# Designing a minibinder against an acyl-CoA thioesterase

The target is an acyl-CoA thioesterase from Campylobacterota.

Target sequence, possibly a single domain of the protein: MNAYSYKFKVKSDDIDFNGHVHNVTYLSWMIEAATKHSEAVGFGYEQCIALGGTWVAKSHNIEYKKSVFKDDELEMKTWIEDIGKIMSVRRYVLTRPNDNAVVCEGKTEWVFVDNKKMRPMKIPQVIVDGFKTQH

Starting binder sequence: SEHERDIQRAYANHKKVMYKLMALKAEHRELERQVAASGGDKGLEAQAESVRMKITATRKELAGAVLALQDAVFR

In silico complex, binder last:
């Protein structure tokens, strides 16, 4: 239940040719958030590889609630909602503190996959513990 | 097997696109810093815009790589 939060500003590299935040940008923000949280708990990409596996997204769900523009300050909050034997469910809430708006909500179903055969495998307990006991 | 090789190729491509995006974002942030330091040098602005366009394209490529990996693993 330990949430990972950070603020960022919407920059020109986050918007498309028309000045809009395209839906693929939101996906990249969710992937970045998952990456940052995993690294913060000590089980980023390289550490998972060393433990024999990698996370593969089975599904993403993204709900766009309010428009976002360049220079908006946003706060990403992400957490593991559920962690099972081979799967975890990650949630994301993206807010704009200036007007207390929820601008986007996301969900990813992650499957832990064996590095060599690339098939589902049991999540190592050290990873499970890392997300449950993070500081 | 063919299935395992397909998954390994999709994974390798996903990883490659992820690292490409990270590198482009770092390059763009440095160019934006240089633009600010120069008071808006137009040559630097053009370079930053070129990299921004590559970032946009690479994000689309990442979305495709995510879907390809999902398809390979879960079909």
């Amino acid at each position: 239940m330990n949430a990972y939060s950070y603020k960022f500003k919407v920059k020109s590299d986050d918007i498309d040719f028309n000045g809009h935040v395209h839906n693929v940008t939101y996906l990249s923000w969710m992937i970045e958030a998952a990456t940052k949280h995993s690294e913060a708990v000590g089980f980023g990409y390289e550490q998972c590889i060393a433990l024999g596996g990698t996370w593969v997204a089975k599904s993403h769900n993204i709900e766009y609630k309010k428009s976002v523009f360049k220079d908006d300050e946003l706060e990403m909050k992400t957490w593991i909602e559920d962690i099972g034997k081979i799967m975890s469910v990650r949630r994301y809430v993206l807010t704009r503190p200036n007007d207390n708006a929820v601008v986007c909500e996301g969900k990813t179903e992650w499957v832990f996959v064996d590095n060599k055969k690339m098939r589902p495998m049991k999540i190592p307990q050290v990873i499970v513990d890392g997300f449950k006991t993070q500081h | 097997s063919e299935h395992e090789r397909d998954i390994q190729r999709a994974y390798a491509n996903h990883k490659k696109v992820m690292y490409k995006l990270m590198a482009l974002k770092a390059e763009h942030r440095e160019l934006e810093r240089q633009v600010a330091a120069s008071g808006g040098d137009k040559g630097l602005e053009a370079q930053a815009e070129s990299v921004r366009m590559k970032i946009t394209a690479t994000r689309k490529e990442l979305a495709g790589a995510v879907l390809a990996l999902q398809d390979a693993v879960f079909r």

All structures and effects on binding described here come from a structure prediction model, and none has been measured in a laboratory.

## Around target Tyr45 and Met118

Round 1 makes the replacement Tyr19Trp in the binder's first helix, where the tyrosine only grazes target Tyr45 and Glu46. The variant comes out about level in the prediction, so the starting design remains the incumbent, the best design so far and the basis for the next round. Trp19 finds no lasting partner on the target, which suggests that a larger ring has little to offer at this peripheral position.

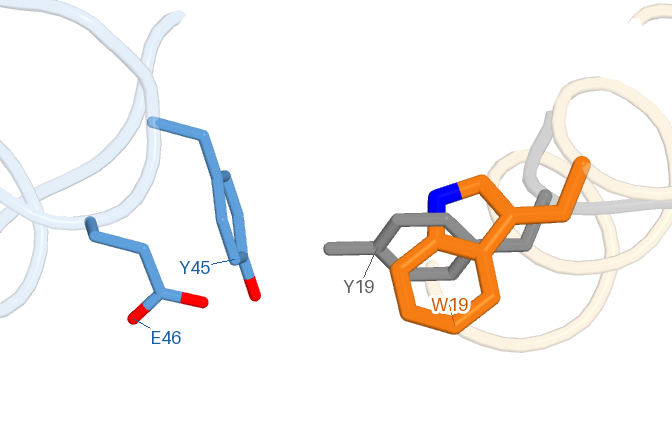
Binder Tyr19Trp, with the old side chain in gray, the new one in orange, and target Tyr45 and Glu46 in blue. Throughout, dashed lines are the polar contacts of just the one model drawn; the description keeps to bonds found in a majority of the models.

Round 2 combines Lys15Ile in helix 1 with Thr56Leu in helix 2. Binder Lys15 rests against target Tyr45, while Thr56 brushes target Ile15. The pair is predicted to be tolerated without any gain, and the incumbent stays. Neither new side chain is placed with confidence, so the structure says little about how these hydrophobic residues fit.

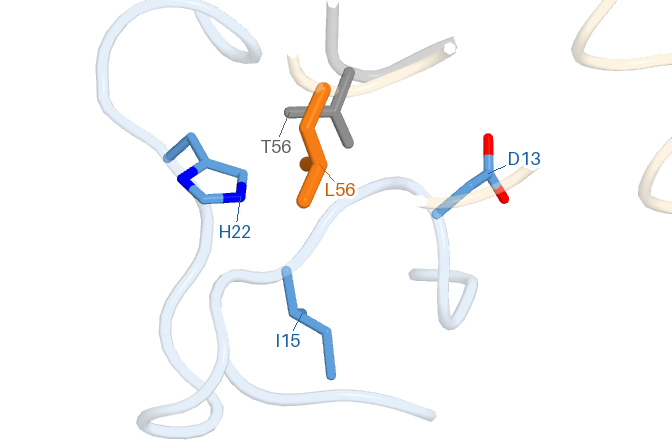
Binder Thr56Leu, shown with target Asp13, Ile15 and His22.

Round 3 pairs Ile7Ala with Lys60His. Binder Ile7 lies against target Met118, and Lys60, on helix 2, only just reaches target Val24. This design comes out far ahead in the prediction and becomes the incumbent, carrying both replacements forward.

Ala7 still touches target Met118, and binder His60 settles against target Val24. Binder His3 now hydrogen-bonds to the backbone of target Met118 and contacts Arg119, while binder Glu4 meets target Lys117. A few contacts disappear, including the hydrogen bond from binder Tyr11 to target Tyr45. The small alanine may let the start of helix 1 approach the target loop, and the histidine ring may cover the valine better than a flexible lysine does. Neither replacement is tested alone, so the credit cannot be divided.

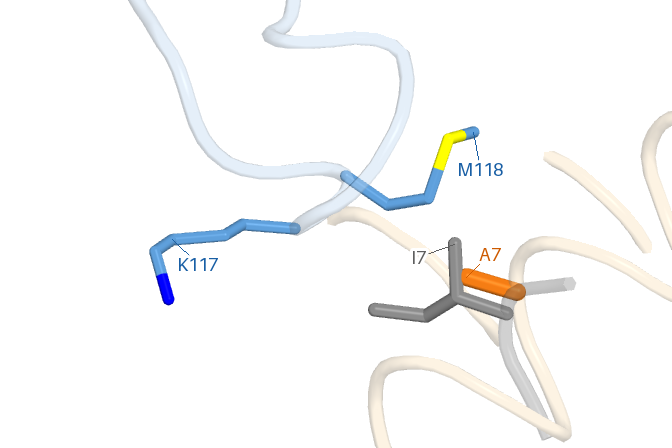
Binder Ile7Ala beside target Lys117 and Met118.

Round 4 removes a hydroxyl with Tyr11Phe. In the incumbent, binder Tyr11 sits among target Tyr45, Thr54, Val56 and Met118 and hydrogen-bonds to Thr54. Affinity is expected to stay about the same, and the tyrosine is retained. Phe11 contacts target Tyr45, Ile49 and Thr54, and binder Lys15 gains a salt bridge with target Glu46, but binder His3 lets go of the target loop. Gains and losses may cancel, and the hydroxyl appears dispensable.

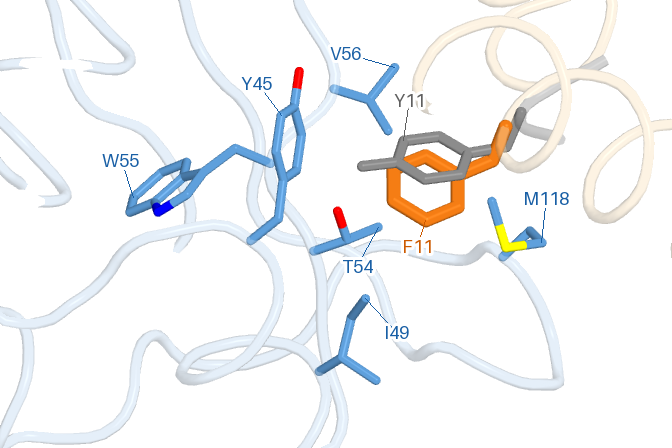
Binder Tyr11Phe among target Tyr45, Ile49, Thr54, Val56 and Met118.

## Where helix 2 meets the target's strands

Round 5 tries Val66Ser, at a binder position in light contact with target Leu27, Ile31 and His60. The variant underperforms in silico and is set aside. Ser66 holds no steady contact with the target. Among other shifts, binder Met18 leaves target Ile31, and binder Arg59 loses its hydrogen bond to target Ser28. Valine may fill a largely nonpolar space and so help position its neighbours, a job that a small polar serine would do poorly.

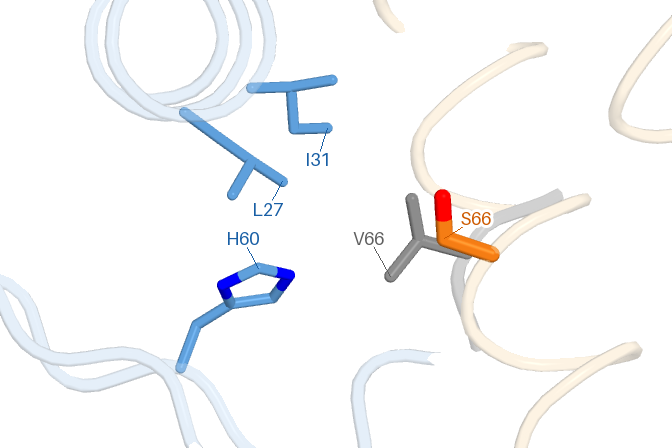
Binder Val66Ser, shown with target Leu27, Ile31 and His60.

Round 6 brings in Lys15Arg and Phe74His together. Binder Lys15 leans on target Tyr45, and Phe74 lies across target Val56, Lys58 and Val111. The combination is predicted to be severely damaging, and neither replacement is kept.

Arg15 adds a hydrogen bond to target Tyr45. His74 hydrogen-bonds to the backbone of target Ala57 and still touches Lys58 and Val111, but no longer Val56. Binder His3 also loses its loop contacts. A plausible cause is that the more polar ring covers the valines less well, although a contribution from Arg15 cannot be excluded.

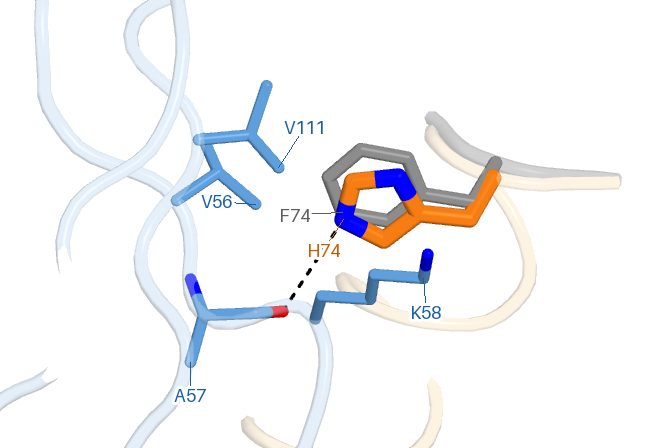
Binder Phe74His, shown with target Val56, Ala57, Lys58 and Val111.

Round 7 tests Gln70Lys. The binder's glutamine runs alongside target Lys58 and hydrogen-bonds to the backbone of target Ala57. The replacement is expected to enhance affinity, and it joins Ala7 and His60 in the new incumbent. Lys70 stays against target Lys58 but gives up the hydrogen bond, and binder Tyr11 loses contact with target Val56. These contacts do not explain the gain, particularly as two positively charged residues are now neighbours.

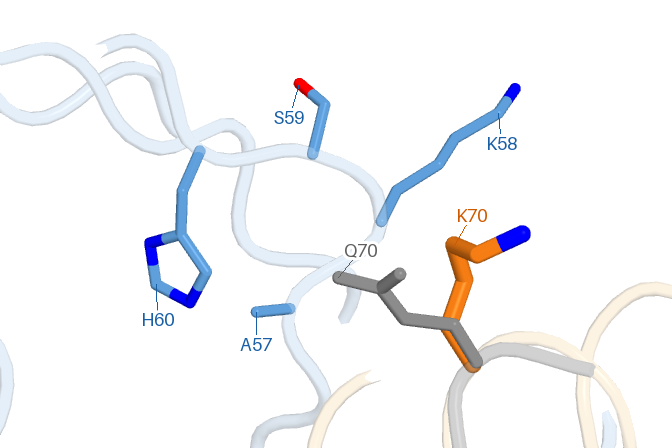
Binder Gln70Lys next to target Ala57, Lys58, Ser59 and His60.

Round 8 applies Val66Ser to the updated incumbent, in which the valine skims target Ile31 and His60. The serine variant comes out behind in the prediction, so Val66 stays. Ser66 again has no stable partner, the hydrogen bond from binder Arg59 to target Ser28 again disappears, and binder Val73 parts from target Val56. New hydrogen bonds from binder Gln8 and Tyr11 apparently do not compensate. The repeat supports the idea that a nonpolar side chain here steadies helix 2 on the target.

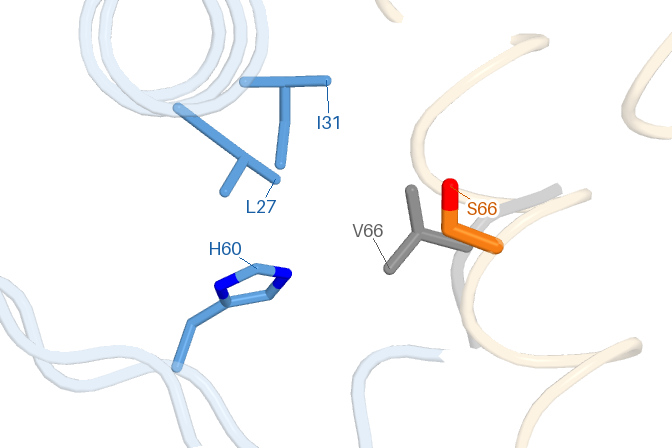
Binder Val66Ser near target Leu27, Ile31 and His60.

Round 9 combines Tyr11Phe with Val66Ser. Binder Tyr11 now touches target Tyr45 and Thr54, hydrogen-bonding to the latter, and Val66 lightly contacts target Ile31 and His60. Together the replacements are expected to reduce affinity, and the incumbent stands. Phe11 rests on target Tyr45, Thr54 and Met118, while Ser66 remains unengaged and binder Arg59 once more loses its bond to target Ser28. Given how each replacement fares alone, the serine is the likelier cause.

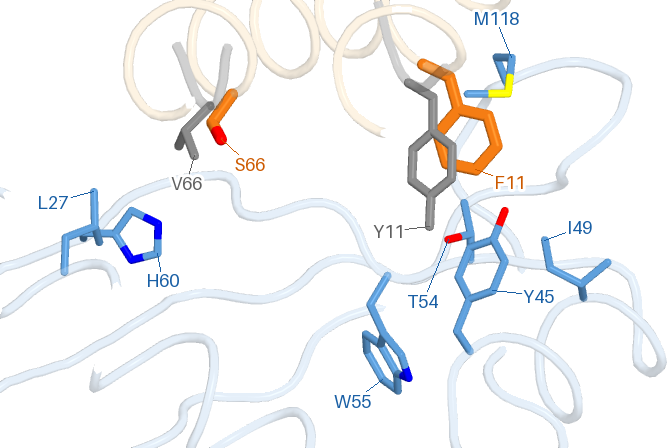
Binder Tyr11Phe and Val66Ser, with target residues including Leu27, Tyr45, Thr54, His60 and Met118.

## The margins of the interface

Round 10 enlarges a helix 2 side chain with Ala63Val. The alanine makes only glancing contact with target Val24 and Leu27. In silico the variant performs much like the incumbent, and it is not adopted. Val63 does sit more firmly against target Val24, but the extra nonpolar contact may be too modest to matter, or may be offset by valine's weaker preference for helices.

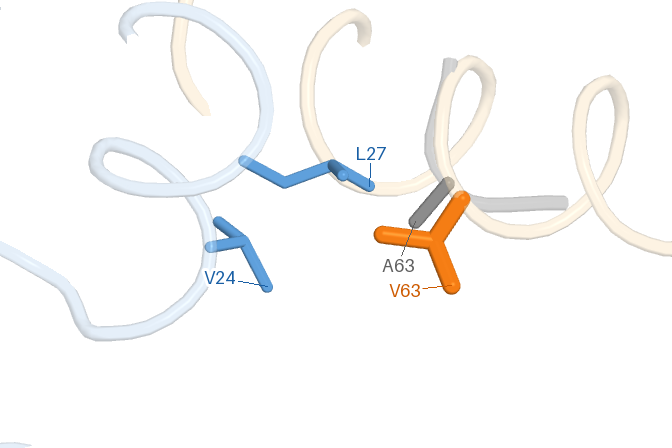
Binder Ala63Val beside target Val24 and Leu27.

Round 11 makes Val35Tyr in helix 1, where the valine has no consistent contact with the target. The prediction is essentially unchanged, and Val35 remains. Tyr35 does not engage the target either, so the position is probably too remote for an aromatic ring to help. Elsewhere, binder Gln8 gains a hydrogen bond to the backbone of target Asn115, while binder Arg52 loses one to the backbone of target Ile15.

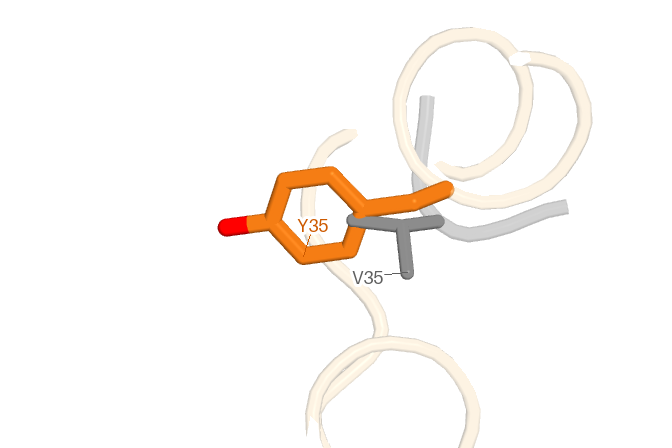
Binder Val35Tyr, with no target residue close enough to be drawn.

## The contact face of helix 2

Round 12 introduces a negative charge with Phe74Glu, replacing the binder ring that covers target Val56, Lys58 and Val111. The variant falls far behind in the prediction and is discarded. Glu74 loses both target valines and scarcely reaches Lys58, forming no salt bridge despite the opposite charges. This patch seems to need nonpolar coverage, which a carboxylate that prefers water cannot give.

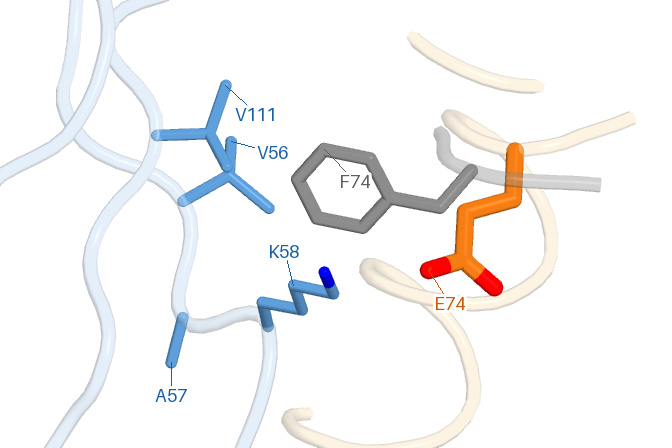
Binder Phe74Glu, shown with target Val56, Ala57, Lys58 and Val111.

Round 13 tries Lys70Trp, where the binder's lysine lies along target Lys58. The replacement is expected to reduce affinity sharply, so Lys70 is kept. Trp70 preserves that contact and adds a hydrogen bond to the backbone of target Lys58, but binder His3 detaches from target Met118 and Arg119. The bulky ring may alter how the helices sit on the target. However, His3 loses the same contacts in round 4 without a penalty, so that loss is at most a partial explanation.

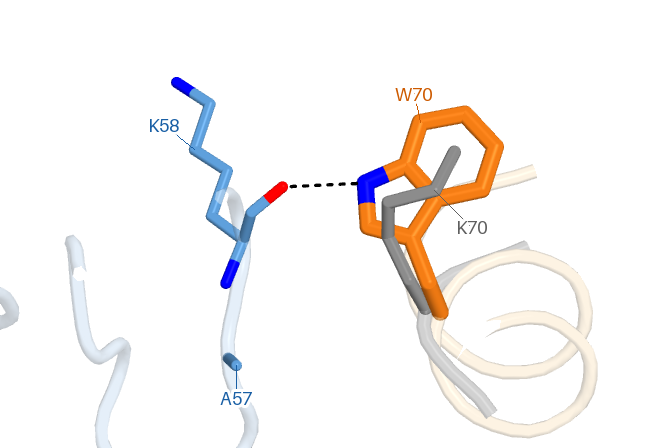
Binder Lys70Trp next to target Ala57 and Lys58.

Round 14 exchanges one hydrophobic residue for another with Leu62Met. Binder Leu62 nestles against target Ser28 and Ile31. Methionine is predicted to be tolerated but no better, and the incumbent is unchanged. Met62 keeps target Ser28 and trades Ile31 for Leu27, while binder His3 adds a hydrogen bond to target Arg119. The two similarly sized side chains seem to serve about equally well against this target helix.

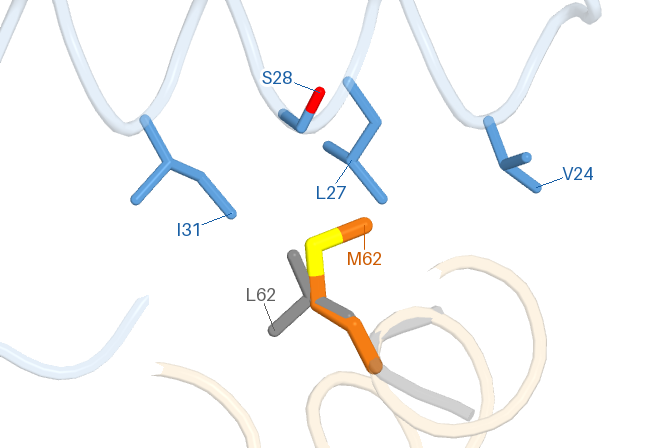
Binder Leu62Met, shown with target Val24, Leu27, Ser28 and Ile31.

Round 15 tests Phe74Trp, putting a larger ring where the binder's phenylalanine meets target Val56, Lys58 and Val111. The design underperforms by a wide margin in silico, and Phe74 stays. Trp74 keeps those partners, extends to target Val113 and Pro120, and hydrogen-bonds to the backbone of target Ala57, while binder His3 loses its hold on the loop. The richer local contacts do not account for the result. One possibility is that fitting the larger ring disturbs the binder's overall placement.

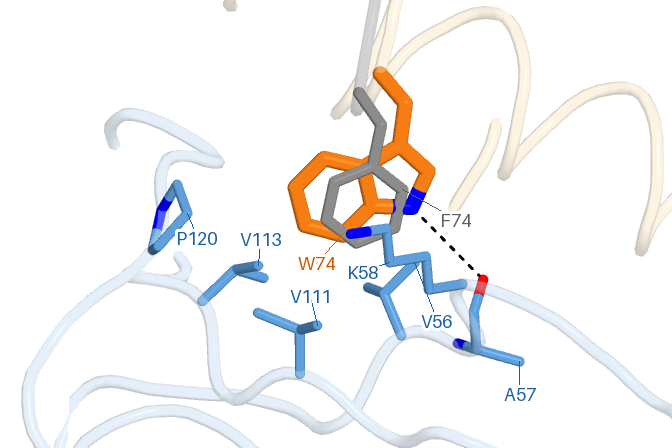
Binder Phe74Trp among target Val56, Ala57, Lys58, Val111, Val113 and Pro120.

Round 16 pairs Arg52His with Lys70Tyr. Binder Arg52 lies over target Ser12 and Asp13 and hydrogen-bonds to the backbone of target Ile15, while binder Lys70 contacts target Lys58. The pair is predicted to be highly damaging and is not carried forward. His52 still touches target Ser12 and Asp13, but its backbone hydrogen bond moves to Ser12. Tyr70 stays against target Lys58. Losing a long, positive side chain beside the target's aspartates may hurt, as may an aromatic ring at position 70, in line with round 13. The two effects cannot be separated here.

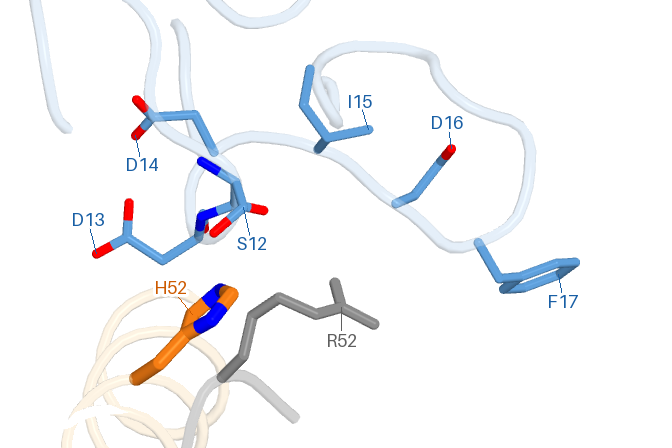
Binder Arg52His beside the target segment from Ser12 to Phe17.

## The interface as a whole

The best design is the incumbent from round 7, which carries Ile7Ala, Lys60His and Gln70Lys and comes out far ahead of the starting binder in the prediction. Its interface is modelled with confidence.

Final binder sequence: SEHERDAQRAYANHKKVMYKLMALKAEHRELERQVAASGGDKGLEAQAESVRMKITATRHELAGAVLALKDAVFR

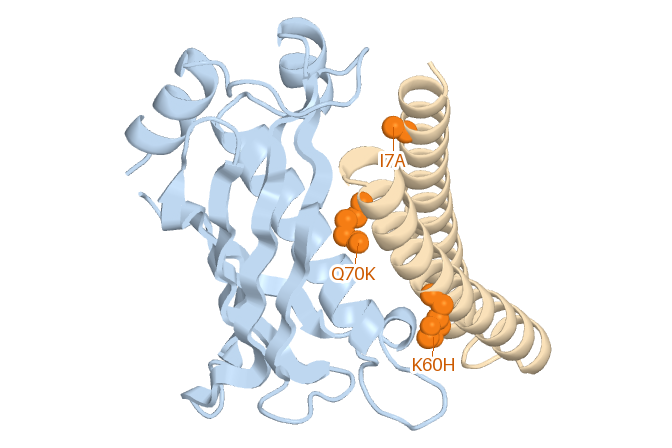
The whole final complex, with the target in pale blue, the binder in pale orange and the side chains that differ from the start as orange spheres.

Against the target's strands, the predictions favor phenylalanine at binder position 74, covering target Val56, Lys58 and Val111, with binder Leu69 and Val73 adding nonpolar contact. Glutamate and tryptophan are strongly disfavored at 74, and histidine is suspect, though tested only in a pair. Position 70 does better with lysine than with glutamine, and tryptophan, perhaps also tyrosine, is best avoided. Position 66 favors valine over serine despite its faint contacts.

Near target Met118 and Val24, the predictions favor the combination of a small alanine at binder position 7 and histidine at 60. Position 11 accepts tyrosine or phenylalanine against target Tyr45 and Thr54, and position 62 accepts leucine or methionine.

At the target's acidic Asp13 and Asp14, the favored design keeps binder Arg52 and Arg59, the latter forming a salt bridge with target Asp14, although neither arginine is tested alone. Extra bulk at binder positions 19, 35 and 63 brings no predicted benefit. Overall, the predictions favor side chains whose size and polarity suit each patch over those that merely add contacts or hydrogen bonds.